The target is CpaF, an ATPase for Flp pilus assembly from an unclassified Microbacterium; the sequence used here may be just one domain of it. The site combines helices, strand edges and nearby loops, with hydrophobic side chains lying among polar and acidic ones. The binder is a nanobody, numbered sequentially along its chain rather than by an antibody scheme. All structures and binding effects below are inferred by computation, not observed.

Target: MMMSVDVPDPDVDAGQVIVSLTVFSADPIDQLASFGTERAAGESEHRYSLGTITFDQPDWNARIDQLESALDTLLDFLDPLPEAVLHAEGTVVRIFMTLPRGAETISARLVRRLANLNVTLWIDT

Starting nanobody: DVQLVESGGGLVQPGGSLRLSCAYSGSIYRNMFMDWYRQAPGKERELVAGILISDSLTADSTNYADSVKGRFTISRDSAKNTVYLQMNSLKPEDTAVYYCNARGVLRGTLRSYWGQGTQVTVSS

Here is the predicted structure of the unmutated complex.
């Protein structure tokens, strides 16, 4: 049994980031009707995939800037939505993040922006 | 408004290749997701590949459906305002109408536009 074929190489495995923005809702969201809906297995909720950004940046300092830009790019898609839509009961606004091993930085500005837009984070390392 | 025109479809034998083009014109968003979708007869429209065109990112971000990874490549030529889908190792299962979709934020409103589609037929 081979359990560690992919032994991490700090220079190779330390840089991939995937971030995606998805809105889940109990009721249809008219403003997102043209985004199509992917069905979640075993769920009746509506699912709107607003975008996915993938990049590979092994340099931690540069990765901080790229992650901030990627998150801002995704959050720009939420700005047109009314606050009542973002906070409606049964609605979850979520960014899924796949991050490299180790520490990453999310600035205080981004934390405030996420909170103001009612965004939850799902982080997978 | 954004207008999209797909081209490059046709009839090709299994194992062959085609390159689809999606020319876009009109207002350019600061960030624009450009996707290729396809719809086969009797099936739902499905995402094939997507690319983010952005002023704020240093490299294009691309993504692919599992069924086309390694065979299809999405790319762009910003000087020509065109997105391409290079389709290699085509299979009969790739037979469908292929649609280009653009979406972004314009004047504080979320917008999404579709092209008219181009037919791809993979048959011996």

At the outset, the binder's CDR1 places Phe33 against target Gly51, Ile53, Leu74 and Phe77, while Arg30 forms a salt bridge with target Asp76. CDR2 touches target Ile53 and Ser69, and CDR3 reaches Phe35, Phe77 and Pro80. Each step adds mutations to the reference, the best design so far. Mutations always refer to the binder.

We begin with N31D, S54I and R103F, which are predicted to reduce binding sharply. No reliable pose emerges, so only the old contacts can guide us. In CDR1, Asn31 lies on target Thr73, which CDR2's Ser54 only grazes. CDR3's Arg103 rests on target Phe35 and hydrogen bonds to the backbone of Leu50. Phenylalanine cannot donate a side-chain hydrogen bond, and Asp31 may be unwelcome near target Asp76.

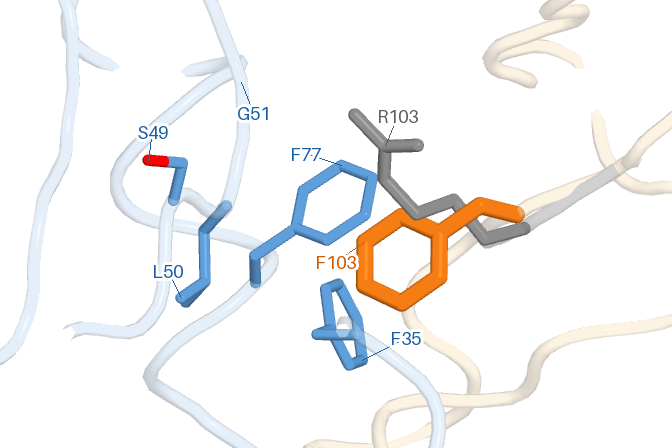
R103F is laid onto the earlier pose near target Phe35, Ser49 and Leu50, with the old side chain gray, the new one orange and target residues blue. Here and below, any dashes link polar atoms that lie close in one sampled model; the description keeps to bonds found in a majority of the models.

With F33P, R103K and T109S in place, predicted binding is far weaker than for the reference, again without a dependable pose. Proline removes the ring that fills the target's hydrophobic patch and constrains the CDR1 backbone. Lysine keeps the charge of Arg103 but lacks its flat, hydrogen-bonding head. Thr109 in CDR3 only brushes target Pro80, making it the least likely cause.

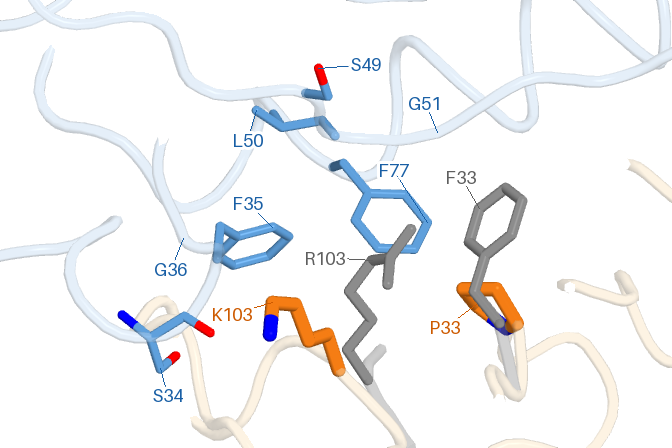
F33P and R103K are superimposed on the earlier pose near target Phe35, Leu50, Gly51 and Phe77.

What happens with Y29F, V105I and G108N is that modeled binding goes up. CDR1 position 29 makes no lasting contact either way. In CDR3, Val105 lies on target Pro80, and the longer isoleucine also reaches Phe77. Asn108 settles against Pro80, which glycine hardly touches, and binder Arg103 gains a hydrogen bond to the backbone of target Ser49. Fuller coverage of this nonpolar patch plausibly helps, and all three mutations enter the reference.

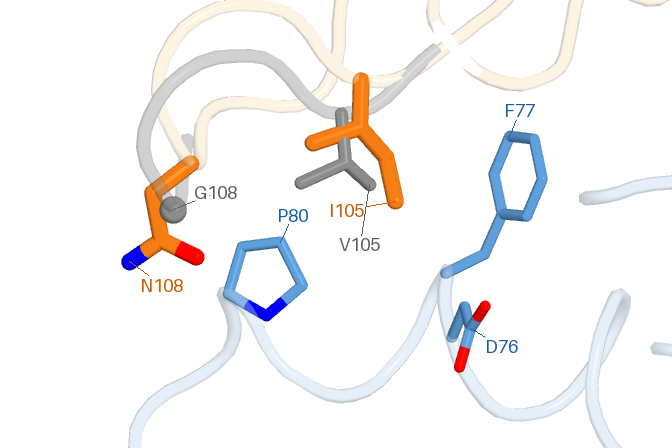
V105I and G108N are shown beside target Asp76, Phe77 and Pro80.

The binder with R30G, F33Y and L57M should bind less avidly than the reference, and its pose is uncertain. Glycine cannot make the salt bridge to target Asp76. Tyrosine adds a hydroxyl where Phe33 meets target Ile53 and Phe77, perhaps with no room or partner for it. Methionine replaces the CDR2 leucine resting on target Ser69 with a more flexible chain.

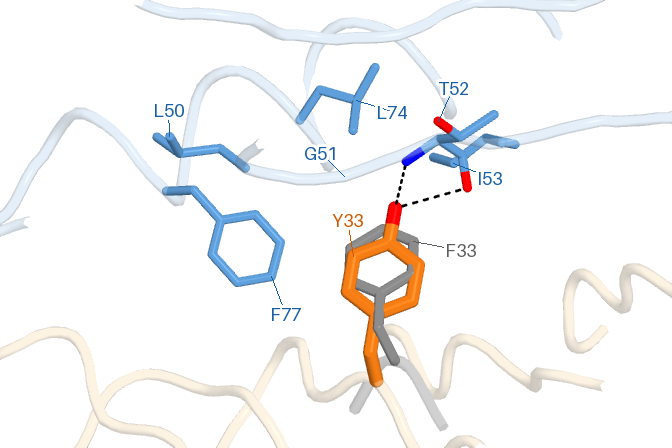
F33Y is shown among target Gly51, Thr52, Ile53, Leu74 and Phe77.

The modeled complex suggests that R30K, G104L and S112A tighten binding. Lys30 has no lasting target contact, so the salt bridge to Asp76 appears dispensable. In CDR3, Leu104 only skims target Phe77, as glycine does. Ala112 turns a glancing contact with target Ser34 and Phe35 into close packing, and binder Leu110 now reaches target Leu81. CDR3 may simply sit more snugly, and this design becomes the reference.

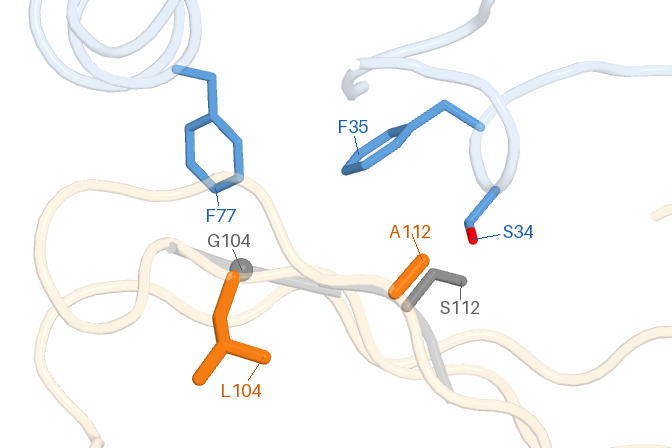
S112A and G104L are shown with target Ser34, Phe35 and Phe77.

On the matter of L104V, N108L and L110R, predicted binding suffers badly, and no credible pose is found. Leu104 and Asn108 touch the target only lightly in the reference, whereas Leu110 nestles among target Phe35, Phe77 and Leu81. Burying a charge there would be costly, so L110R is the natural suspect, although it is not tested alone.

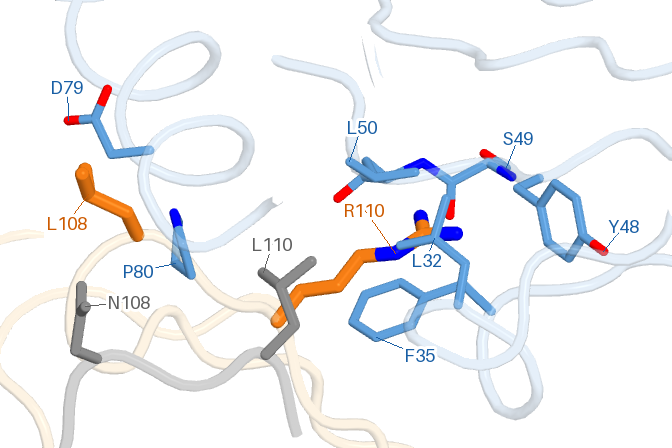
L110R and N108L are laid onto the earlier pose near target Leu32, Phe35, Leu50 and Pro80.

In this binder, N31S, L52I and A112R reduce predicted binding. The shorter Ser31 only grazes target Thr73, and the bulky Arg112 loses alanine's close fit to Ser34 and Phe35. CDR2 position 52 stays on target Ile53. Binder Ser56 gains a backbone hydrogen bond to target Ser69, but Phe33 leaves target Thr52 and Leu110 leaves target Leu81. The lost packing seems to outweigh the new bond.

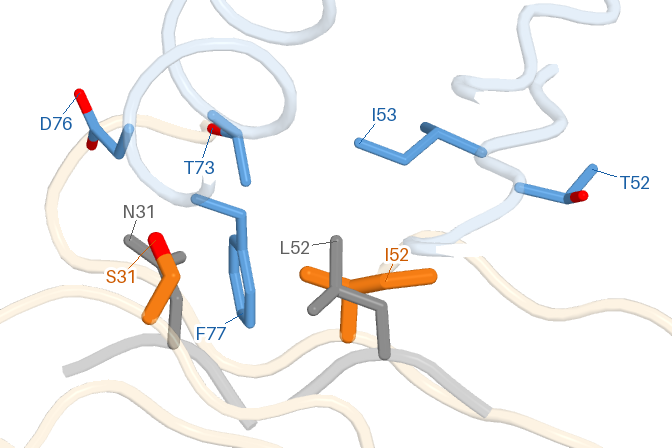
N31S and L52I are shown with target Ile53, Thr73, Asp76 and Phe77.

With N31M, T58S and N108Y in place, binding is expected to be weaker than for the reference. Met31 keeps target Thr73 and adds Phe77, Ser58 in CDR2 gives up a faint contact with target Gln66, and Tyr108 still only brushes target Pro80. CDR3 gains contacts with target Ser34, Leu50 and Phe77 while losing Leu81. With so much gained, the contacts do not readily explain the decline.

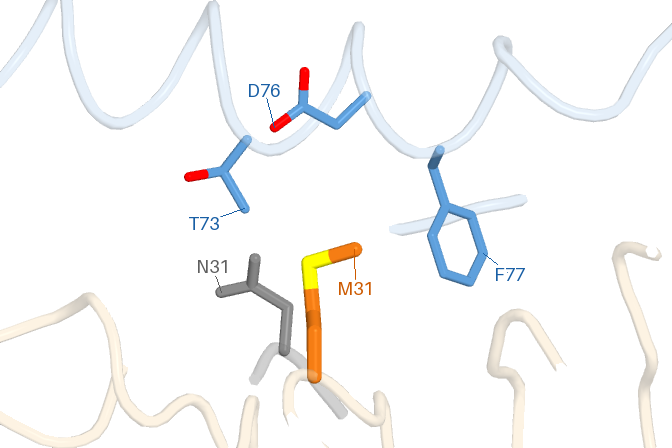
N31M is shown beside target Thr73, Asp76 and Phe77.

With F33L, R103Y and A112R, computed binding goes down steeply, leaving no trustworthy pose. Leucine is hydrophobic but lacks the broad face that Phe33 presents to the target's strand and helix. Tyrosine probably cannot reproduce the bond from Arg103 to the backbone of target Ser49. Arg112 is compatible with a pose in the earlier variant, so suspicion falls mainly on the other two mutations.

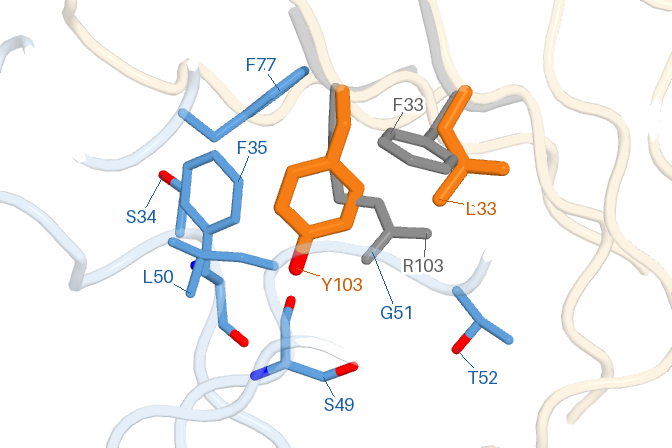
F33L and R103Y are superimposed on the earlier pose near target Phe35, Ser49, Gly51 and Phe77.

The binder with I105V, N108D and A112E should bind far less avidly than the reference. Val105 keeps target Phe77 and Pro80 but loses Asp76, Asp108 remains marginal at Pro80, and Glu112 keeps Ser34 but loses Phe35. These losses look modest for so large a drop. Adding two negative charges near an acidic target surface may account for the rest.

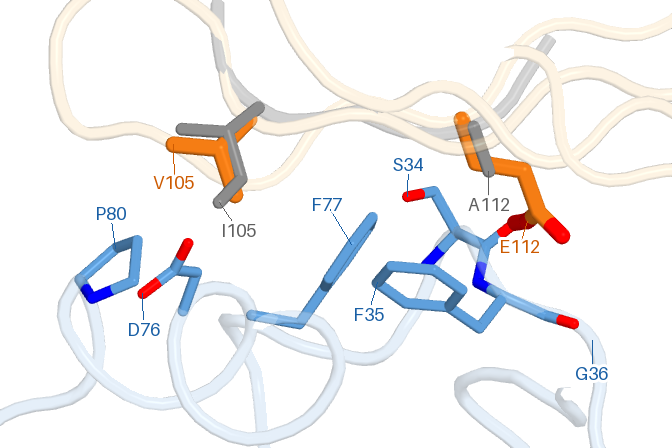
I105V and A112E are shown with target Ser34, Phe35, Asp76, Phe77 and Pro80.

Modeling suggests that L57R, L110A and R111Y greatly loosen binding, and it yields no convincing pose. Arginine puts a charge where Leu57 lies on target Ile53 and Ser69, while Arg111 in CDR3 has only a passing contact with target Phe35 to lose. Alanine is probably too small to fill the place of Leu110. Together with the L110R variant, this hints that the position needs nonpolar bulk.

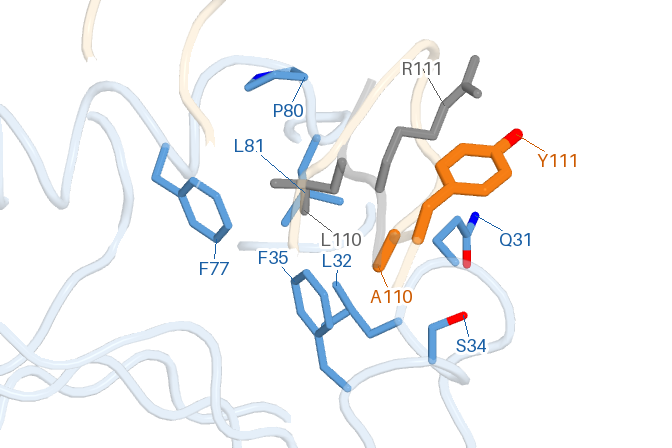
L110A and R111Y are laid onto the earlier pose near target Phe35, Phe77, Pro80 and Leu81.

As for F33M, N108L and R111L, predicted binding suffers severely, with no settled pose. Positions 108 and 111 are peripheral, whereas flexible methionine replaces a rigid ring in the middle of the site. Every variant that changes Phe33 fares worse, suggesting a shape-specific fit. However, both variants with N108L also lose their pose, so that mutation cannot be cleared.

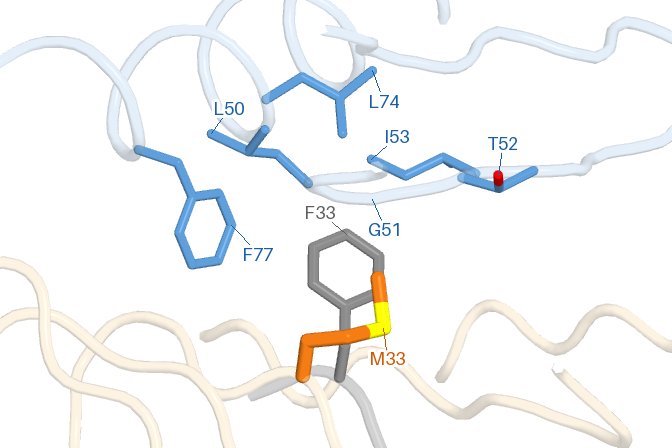
F33M is shown among target Gly51, Thr52, Ile53, Leu74 and Phe77.

In this binder, M34I, T58I and R111K boost predicted binding. CDR1 position 34 stays off the target, and Lys111 skims target Phe35 as arginine does. The conspicuous change is at position 58, where threonine only grazes target Gln66 but isoleucine lodges among Ile53, Phe55, Gln66, Ser69, Ala70 and Thr73. Binder Leu57 gains target Asp65 and Gln66, although Phe33 loses Thr52. Filling this groove between strand and helix probably drives the gain, and all three mutations are carried forward.

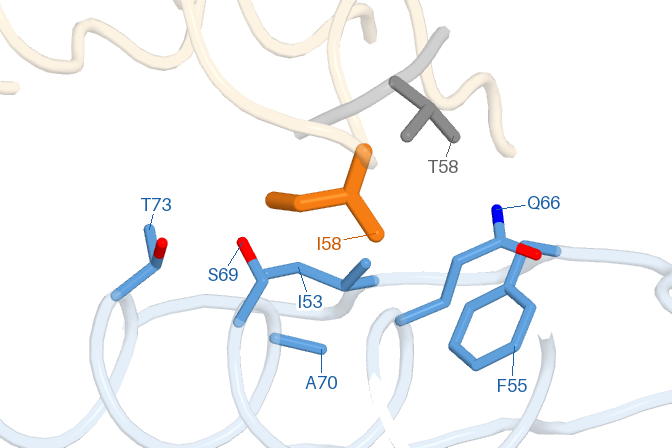
T58I is shown with target Ile53, Phe55, Gln66, Ser69, Ala70 and Thr73, the old binder laid onto the new pose.

With L52Q, L57M and I58V in place, predicted binding is much weaker than for the reference, and the pose is unresolved. Glutamine brings a polar amide to target Ile53, methionine reshapes the contact with Asp65, Gln66 and Ser69, and valine shortens the side chain in the groove. Together they may undo CDR2's grip.

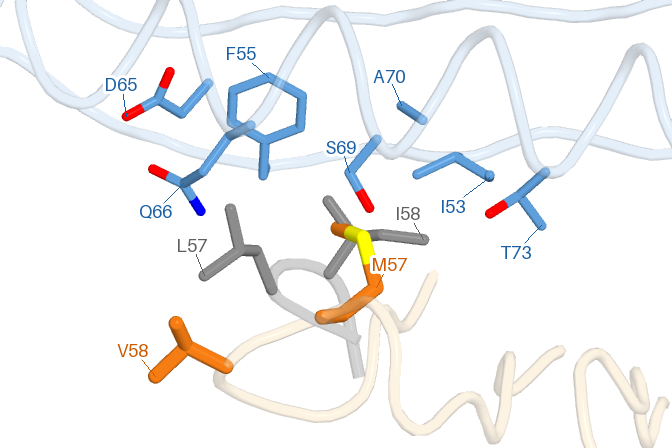
I58V and L57M are superimposed on the earlier pose near target Ile53, Phe55, Asp65, Gln66 and Ser69.

What happens with L57T, L104Y and A112T is that modeled binding goes down. Thr57 makes a backbone hydrogen bond to target Gln66 but loses Asp65 and Ser69. Thr112 hydrogen bonds to target Ser34 but loses Phe35, and Tyr104 stays marginal at target Phe77. Binder Leu52 gains target Thr73, while Arg103 loses its bond to target Ser49 and Leu110 loses target Leu81. The new polar contacts apparently do not repay these losses.

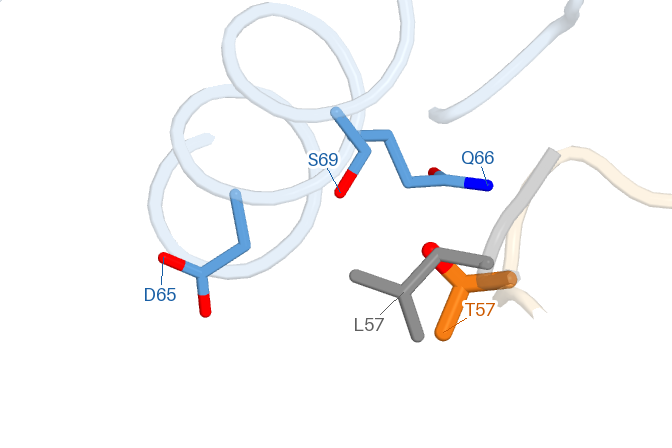
L57T is shown beside target Asp65, Gln66 and Ser69.

The best design overall carries Y29F, R30K, M34I, T58I, G104L, V105I, G108N, R111K and S112A. It is predicted to bind far better than the starting nanobody, with moderate confidence in the interface.

Final nanobody: DVQLVESGGGLVQPGGSLRLSCAYSGSIFKNMFIDWYRQAPGKERELVAGILISDSLIADSTNYADSVKGRFTISRDSAKNTVYLQMNSLKPEDTAVYYCNARLILRNTLKAYWGQGTQVTVSS

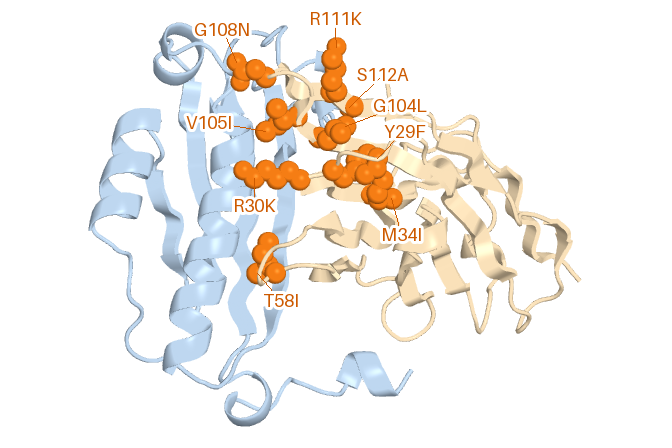
The whole final complex is shown with the target pale blue, the binder pale orange and side chains that differ from the start as orange spheres.

The predictions favor a binder that covers this target's hydrophobic patches with well-fitted side chains. That means Phe33 against target Gly51, Ile53 and Phe77, and Ile58 in the groove beside target Phe55 and Ala70, flanked by Leu52 and Leu57. In CDR3, they favor Ile105 and Leu110 around target Phe77, Pro80 and Leu81, with a small Ala112 against Ser34 and Phe35. Among polar residues, Arg103 suits the job of lying on target Phe35 while bonding to the strand backbone, and Asn31 suits target Thr73; the salt bridge to Asp76 seems optional. Because mutations come in groups, each preference remains an inference. On that basis, avoid replacing Phe33 or Arg103, shrinking or charging the nonpolar anchors, adding acidic residues to CDR3, and trading close packing for peripheral hydrogen bonds.